Designing a minibinder against bacterial RlpA

The starting design is a helical minibinder of 88 residues, modelled against the probable endolytic peptidoglycan transglycosylase RlpA.

Target: MPRLSAVLLASVVTASACGASALETRTGRASYYSDALAGRSTASGEPYDPGELTAATRDLPFDTRVRVTRVDTGESVVVRVNDRGPFGDRRRIIDLSRAAAERLHMIREGVIEVRVEILAED

Starting design: MDKKKLLKLLKKAAKKVAKFFKKKGSKEDEKILEDVEFRIERVIQAGEIDSEADLREFLESLRENPKMYKVAKELVKELIEYMREAEQ

Co-folded model of the target and the binder:
Amino acid sequence: MPRLSAVLLASVVTASACGASALETRTGRASYYSDALAGRSTASGEPYDPGELTAATRDLPFDTRVRVTRVDTGESVVVRVNDRGPFGDRRRIIDLSRAAAERLHMIREGVIEVRVEILAED
Amino acid sequence: MDKKKLLKLLKKAAKKVAKFFKKKGSKEDEKILEDVEFRIERVIQAGEIDSEADLREFLESLRENPKMYKVAKELVKELIEYMREAEQ
């Protein structure tokens, strides 16, 4: 009985591994907010706070959490979507708060290549 | 359109809209206008807006913020009118 149940659990574990993933992954470029935007309203109605881990995307629902991974270093940060943009260049897929950009060590570079994983359940 | 010219037209449009909200006595709309103008200015400087289509995309991105959208609609309308006049 216990050994047979363990075999069944192993089968369930295999199915669970197939189901455990980020909802979606995007690749592109990230930039970050100018300090001049501090305190100004975002598209969600929240003021931009450079110290909070937030981001702008063109289409993700507000309060969506995403993991942003810097491709060349593997460093990552989780941010909450509270704004809209970037516009124009479609290769730019996300604008990061100052705090998020600092965690990715991207301030000097300004623009980096990233992978963005849309996280389930917020 | 040239960035410098588009920024000049933005300033002109923002001044016109500011007078409108000042006459209505809406301090909230005047403050929101400053934020909207600044956002448009920044995206023009970044090269992300250079056409009417870009401005309409920017405007649509604000729909989820009704107070901001209301003000942005007036500013974008006036800016587009000035852009069209500049094309003759």

Binder helix 2 lies against the target strand carrying R40 and S41, which it meets through D35 and R39. The binder's loop residue E48 and helix 3 gather around F87, in an arginine-rich target loop. All structures and effects on binding described here come from computation, not experiment. Substitutions are always in the binder. Each variant is built on the running best, initially the starting design, and replaces it only if it improves on it.

1. Would dropping F38A with M68A from the panel mean missing a better binder? Result: No, predicted binding declines. In helix 2, A38 still touches target R40 but gives up the ring's contacts with target A36 and L37. In helix 4, position 68 loses target S41. Binder R42 gains a salt bridge to target D95, evidently without compensating. Neither substitution can be blamed alone.

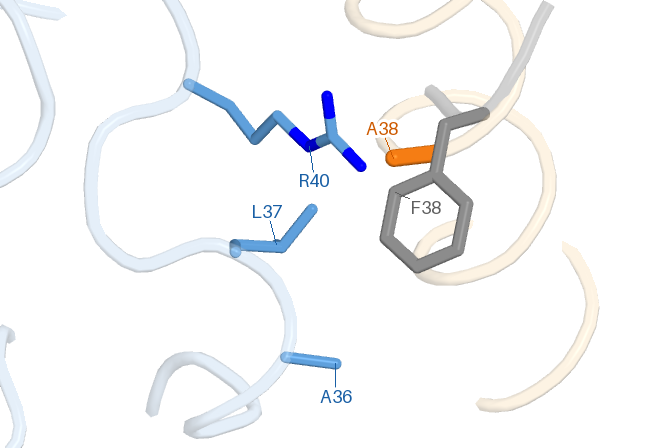
F38A beside target A36, L37 and R40, with the old side chain gray, the new one orange and target residues blue. Dashes in these pictures mark polar contacts in a single prediction; the text follows the consensus of the predictions, so the two can differ.

2. Is E34T with E57A beneficial, detrimental or neutral? Result: Detrimental, by prediction. Position 34 only grazes target R40 either way. In helix 3, E57 rests against target F87 and forms a salt bridge with target R90, whereas alanine has no charge and scarcely reaches the ring. That loss is the likelier cause.

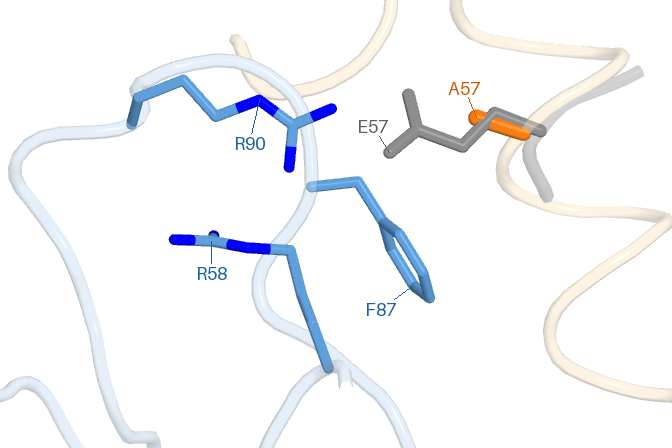
E57A with target R58, F87 and R90.

3. How does R39N with R42M bind compared with the running best? Result: It is predicted to bind more weakly, and its placement is uncertain. R42 only brushes target S34, but R39 hydrogen-bonds to the backbone of target S41 and pairs with target D83. Short, neutral asparagine probably cannot do both jobs.

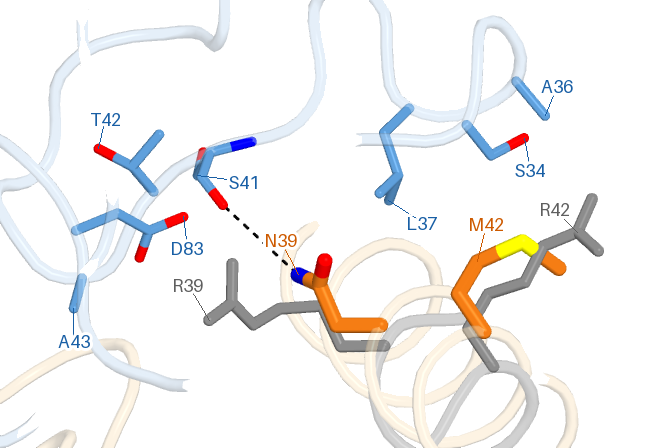
R39N and R42M near target S34, S41 and D83.

4. Would skipping F38D with E48F mean missing an improvement? Result: No, predicted binding falls sharply, and no reliable pose emerges. Aspartate puts a charge where F38 lay against target A36, L37 and R40. Phenylalanine replaces a glutamate that bonded to the backbone of target F87 and paired with target R92. Either change could be costly.

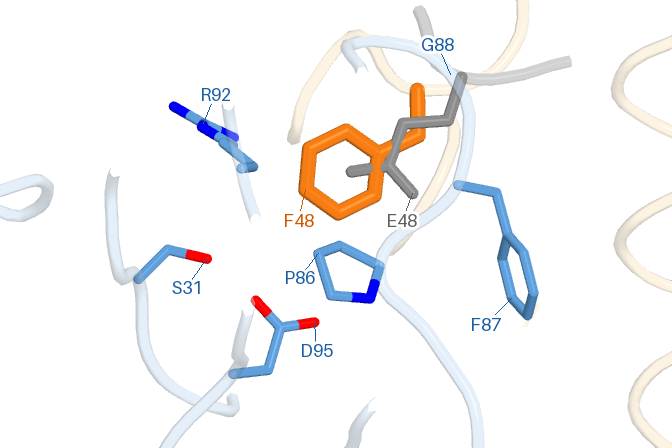
E48F with target P86, F87, R92 and D95.

5. Which label fits R42S with V43Y: beneficial, detrimental or neutral? Result: Beneficial in the model, so this becomes the running best. In helix 2, the small S42 settles against target L37. Y43 leans on target F87, which valine hardly reached, while binder E48 shifts its packing from target F87 to P86. Aromatic contact plausibly helps, though the substitutions are not tested separately.

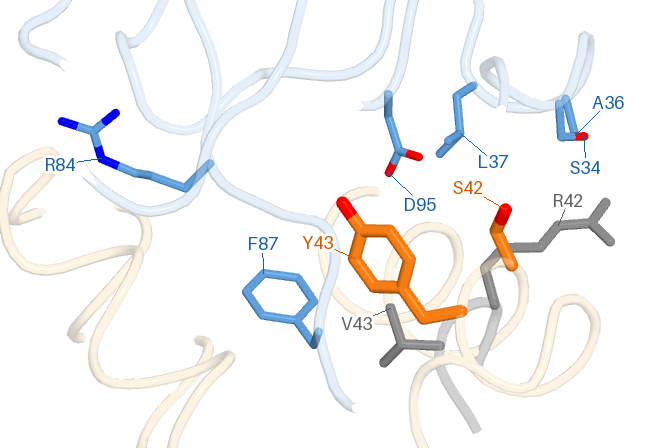
R42S and V43Y near target L37 and F87.

6. How does A46N compare with the running best? Result: Predicted binding is about the same. Both side chains only skim target R92 from helix 2, so the added amide appears to find no useful partner.

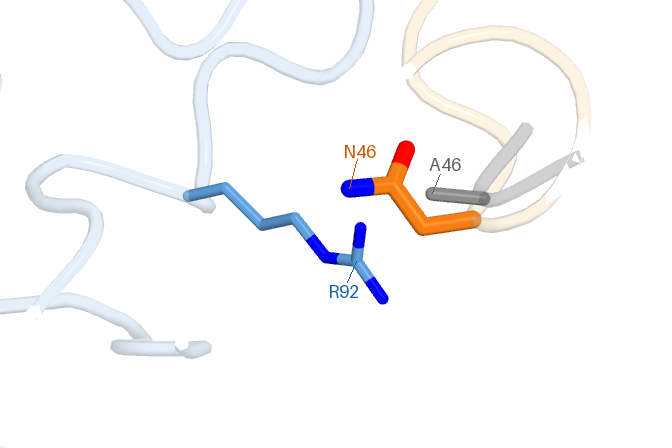
A46N beside target R92.

7. Would leaving out R39Q with Y43F forfeit a better binder? Result: No, it is expected to bind far more weakly, with no dependable pose. Phenylalanine retains a ring like the one facing target F87, losing just the hydroxyl. Glutamine removes the charge that paired with target D83, making it the stronger suspect.

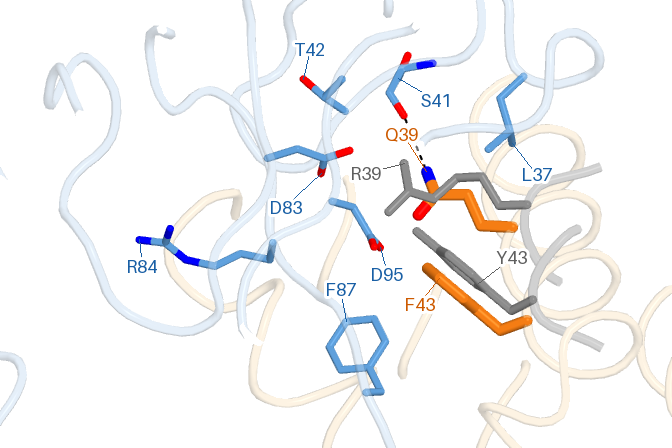
R39Q and Y43F near target S41, D83 and F87.

8. Is I32L beneficial, detrimental or neutral? Result: It is predicted to be beneficial and is carried forward. I32 has no lasting target contact, and leucine just reaches target S41. So faint a contact hardly explains the gain, although leucine's greater preference for helices may steady helix 2.

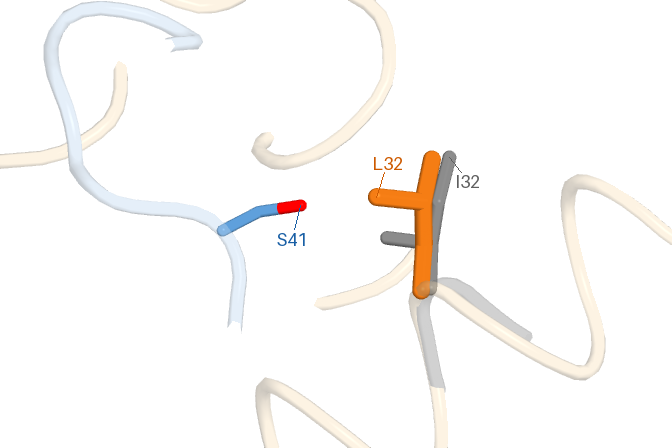
I32L beside target S41.

9. How does F38A with A46S bind relative to the running best? Result: More tightly, by computation, and both substitutions are kept. By now F38 rests only on target R40, a contact alanine preserves, and position 46 still just grazes target R92. Binder E57 gains a hydrogen bond to the backbone of target G88, while binder E34 loses a salt bridge to target R40. A smaller residue may let the binder seat better. Variant 1 also carried F38A, but alongside M68A and in a different background.

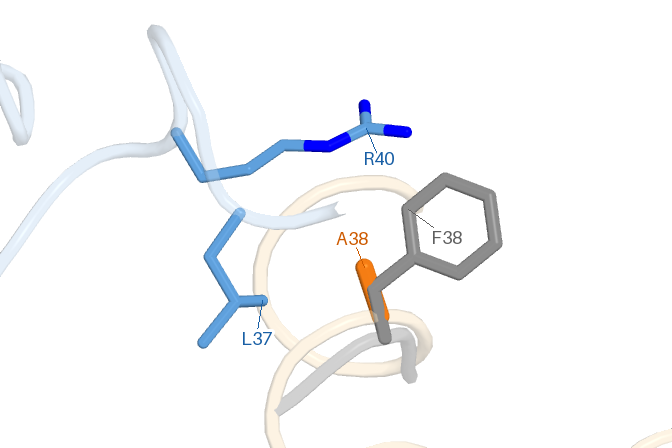
F38A with target L37 and R40.

10. Would dropping L32M mean missing a better binder? Result: No, modelled binding is about the same. Methionine makes fuller contact with target S41 than leucine does, so extra contact here does not seem to pay.

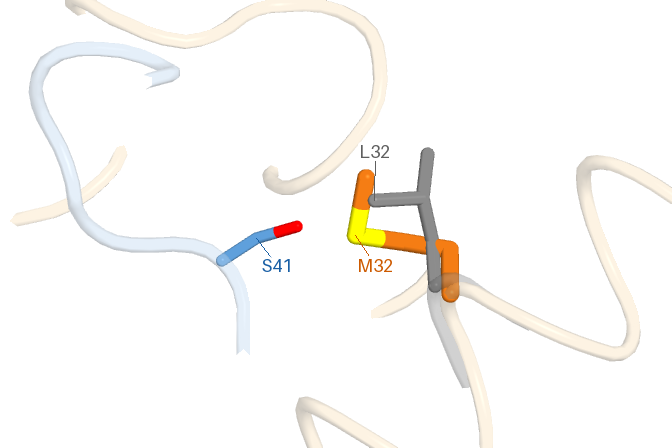
L32M beside target S41.

11. Is D35E with N65L beneficial, detrimental or neutral? Result: Strongly detrimental in the prediction, which cannot place the binder with confidence. D35 forms a salt bridge with target R40 and hydrogen-bonds to both the side chain and backbone of target S41. Glutamate keeps the charge but may overreach. In the loop after helix 3, leucine cannot reproduce N65's hydrogen bond to the backbone of target T42. Either could account for the loss.

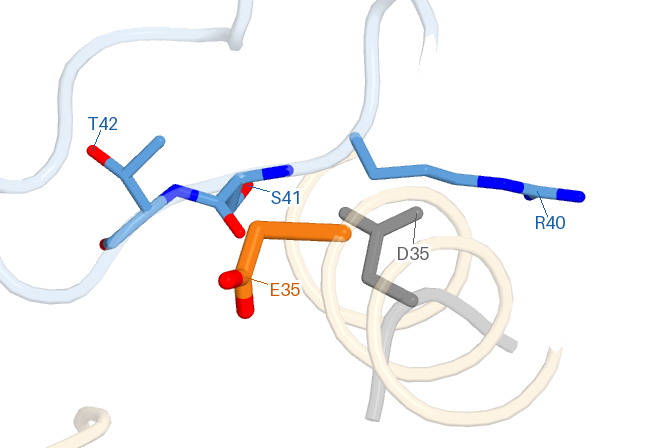
D35E laid onto the earlier design's pose, with target R40, S41 and T42.

12. How does E64Q compare with the running best? Result: Computed binding is essentially unchanged. This loop residue stays against target F62 and trades its salt bridge with target R84 for a hydrogen bond. A neutral polar partner appears sufficient.

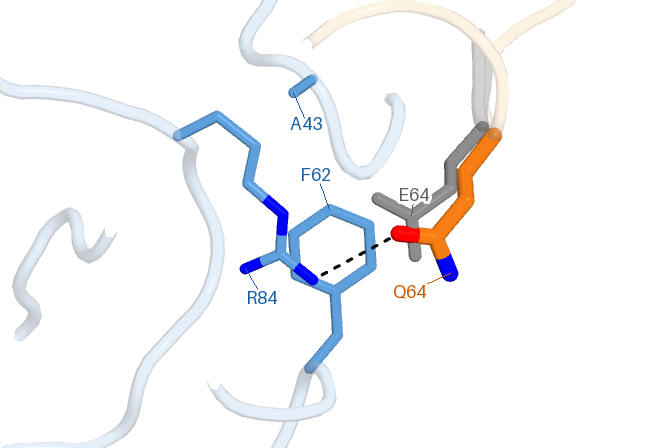
E64Q with target A43, F62 and R84.

13. Would omitting S46A mean overlooking an improvement? Result: No, it is predicted to bind about the same. Either residue makes only glancing contact with target R92. Since undoing A46S costs nothing evident, F38A probably supplied the gain in variant 9.

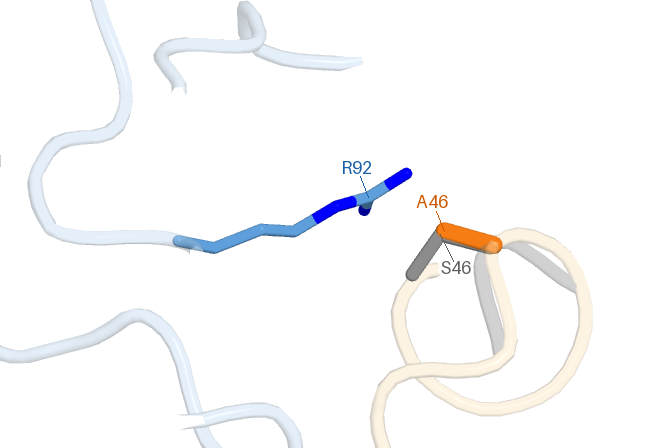
S46A beside target R92.

14. Which label suits A38F with E57Q: beneficial, detrimental or neutral? Result: Detrimental, with a large predicted loss. The restored ring touches target R40, as alanine does. Q57 stays against target F87 but loses both the salt bridge to target R90 and the bond to the backbone of target G88. Undoing F38A and removing the charge may both contribute.

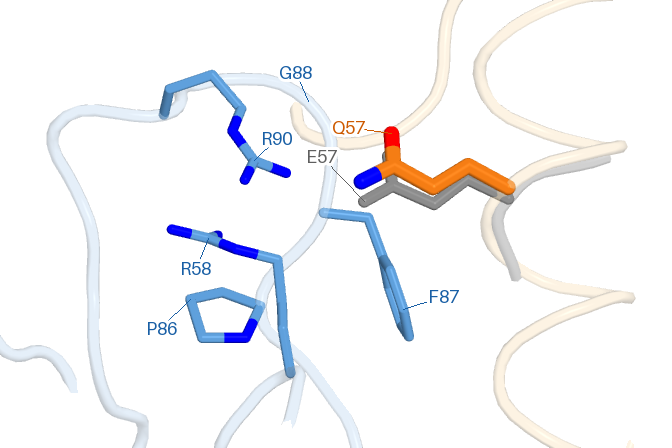
E57Q with target F87, G88 and R90.

15. How does L9A with E48Q bind compared with the running best? Result: About equally well in the model. Position 9, in helix 1, has no persistent target contact. Q48 keeps its contacts with target P86 and F87, including the backbone hydrogen bond. It loses the salt bridge to target R92 but also ends an unfavorable approach to the negative target D95, and these effects may cancel. Binder E57's bond to target G88 disappears without evident cost.

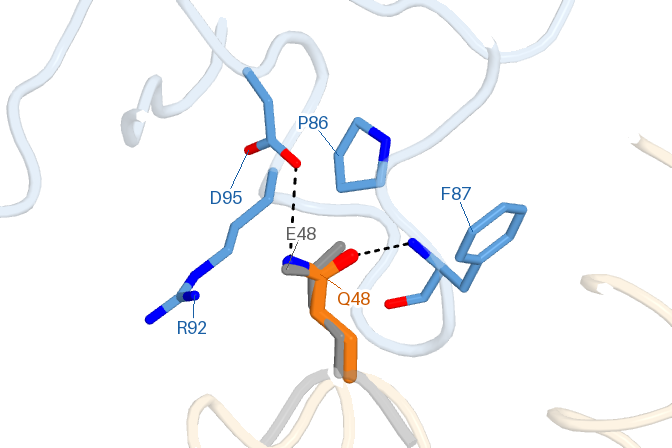
E48Q with target P86, F87, R92 and D95.

16. Would discarding D54L with E57W mean missing a better binder? Result: No, predicted binding is far weaker, and the binder adopts another pose. In helix 3, position 54 loses its light touch on target G88. W57 abandons target F87, G88 and R90 for L37, R40 and S41. A bulky, uncharged ring seems a poor replacement for this glutamate.

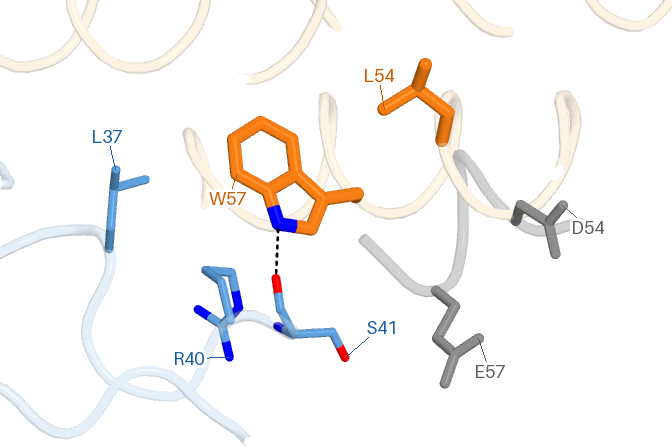
D54L and E57W, with the old binder laid onto the new pose beside target L37, R40 and S41.

17. Is L62S beneficial, detrimental or neutral? Result: Neutral, by prediction. Serine gives up the helix 3 contact with target A43, while binder M68 picks up target T42. The leucine contact appears dispensable.

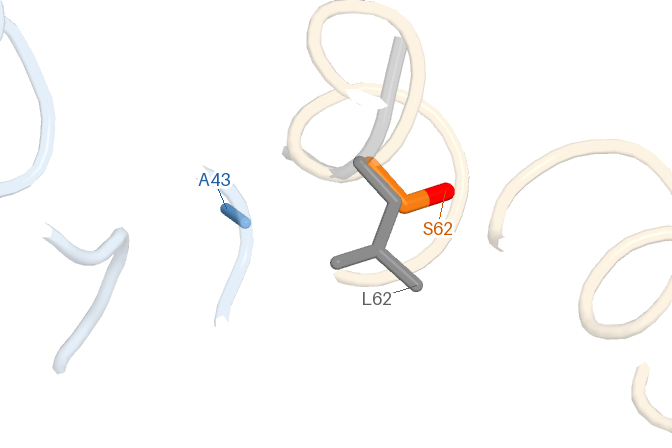
L62S beside target A43.

18. How does D35Y with R39A compare with the running best? Result: It is predicted to bind far more weakly, and no trustworthy pose is found. The pair removes the charges that met target R40 and D83, along with the side chains bonded to target S41. This probably dismantles helix 2's polar anchor, although the separate costs are unknown.

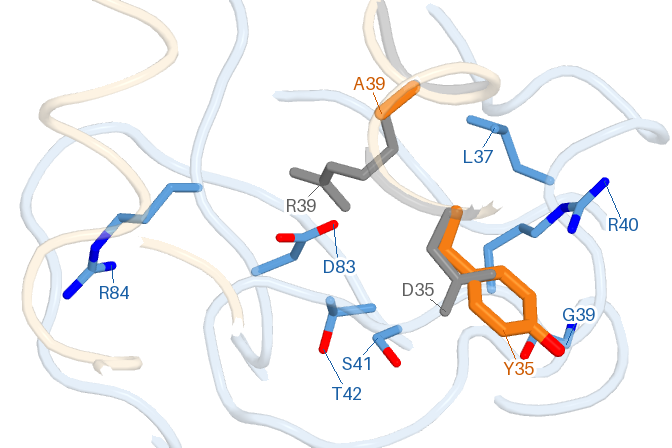
D35Y and R39A laid onto the earlier design's pose, with target R40, S41 and D83.

The best design overall is variant 9, carrying I32L, F38A, R42S, V43Y and A46S. It is predicted to bind far better than the start, with a confidently modelled interface.

Final design: MDKKKLLKLLKKAAKKVAKFFKKKGSKEDEKLLEDVEARIESYIQSGEIDSEADLREFLESLRENPKMYKVAKELVKELIEYMREAEQ

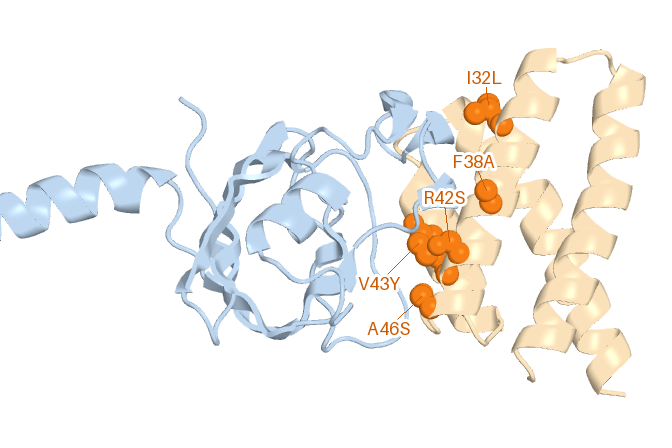
The final complex, with the target pale blue, the binder pale orange and side chains that differ from the start as orange spheres.

The predictions favor a binder that holds two parts of this target. At the strand, they favor D35 facing target R40 and S41, R39 bridging target S41 and D83, and N65 bonding to the backbone of target T42. At the loop, they favor Y43 and F58 against target F87, with E57 pairing with target R90. Small residues at binder positions 38 and 42, and leucine or methionine at 32, suit this arrangement. Binder positions 48 and 64 accept glutamate or glutamine, while 46 and 62 tolerate the changes tried.

The predictions argue against restoring bulk at binder position 38 or replacing D35, R39 or E57, even with similar residues. Every variant altering those three fares worse, although each carries a second substitution, so their individual importance remains an inference.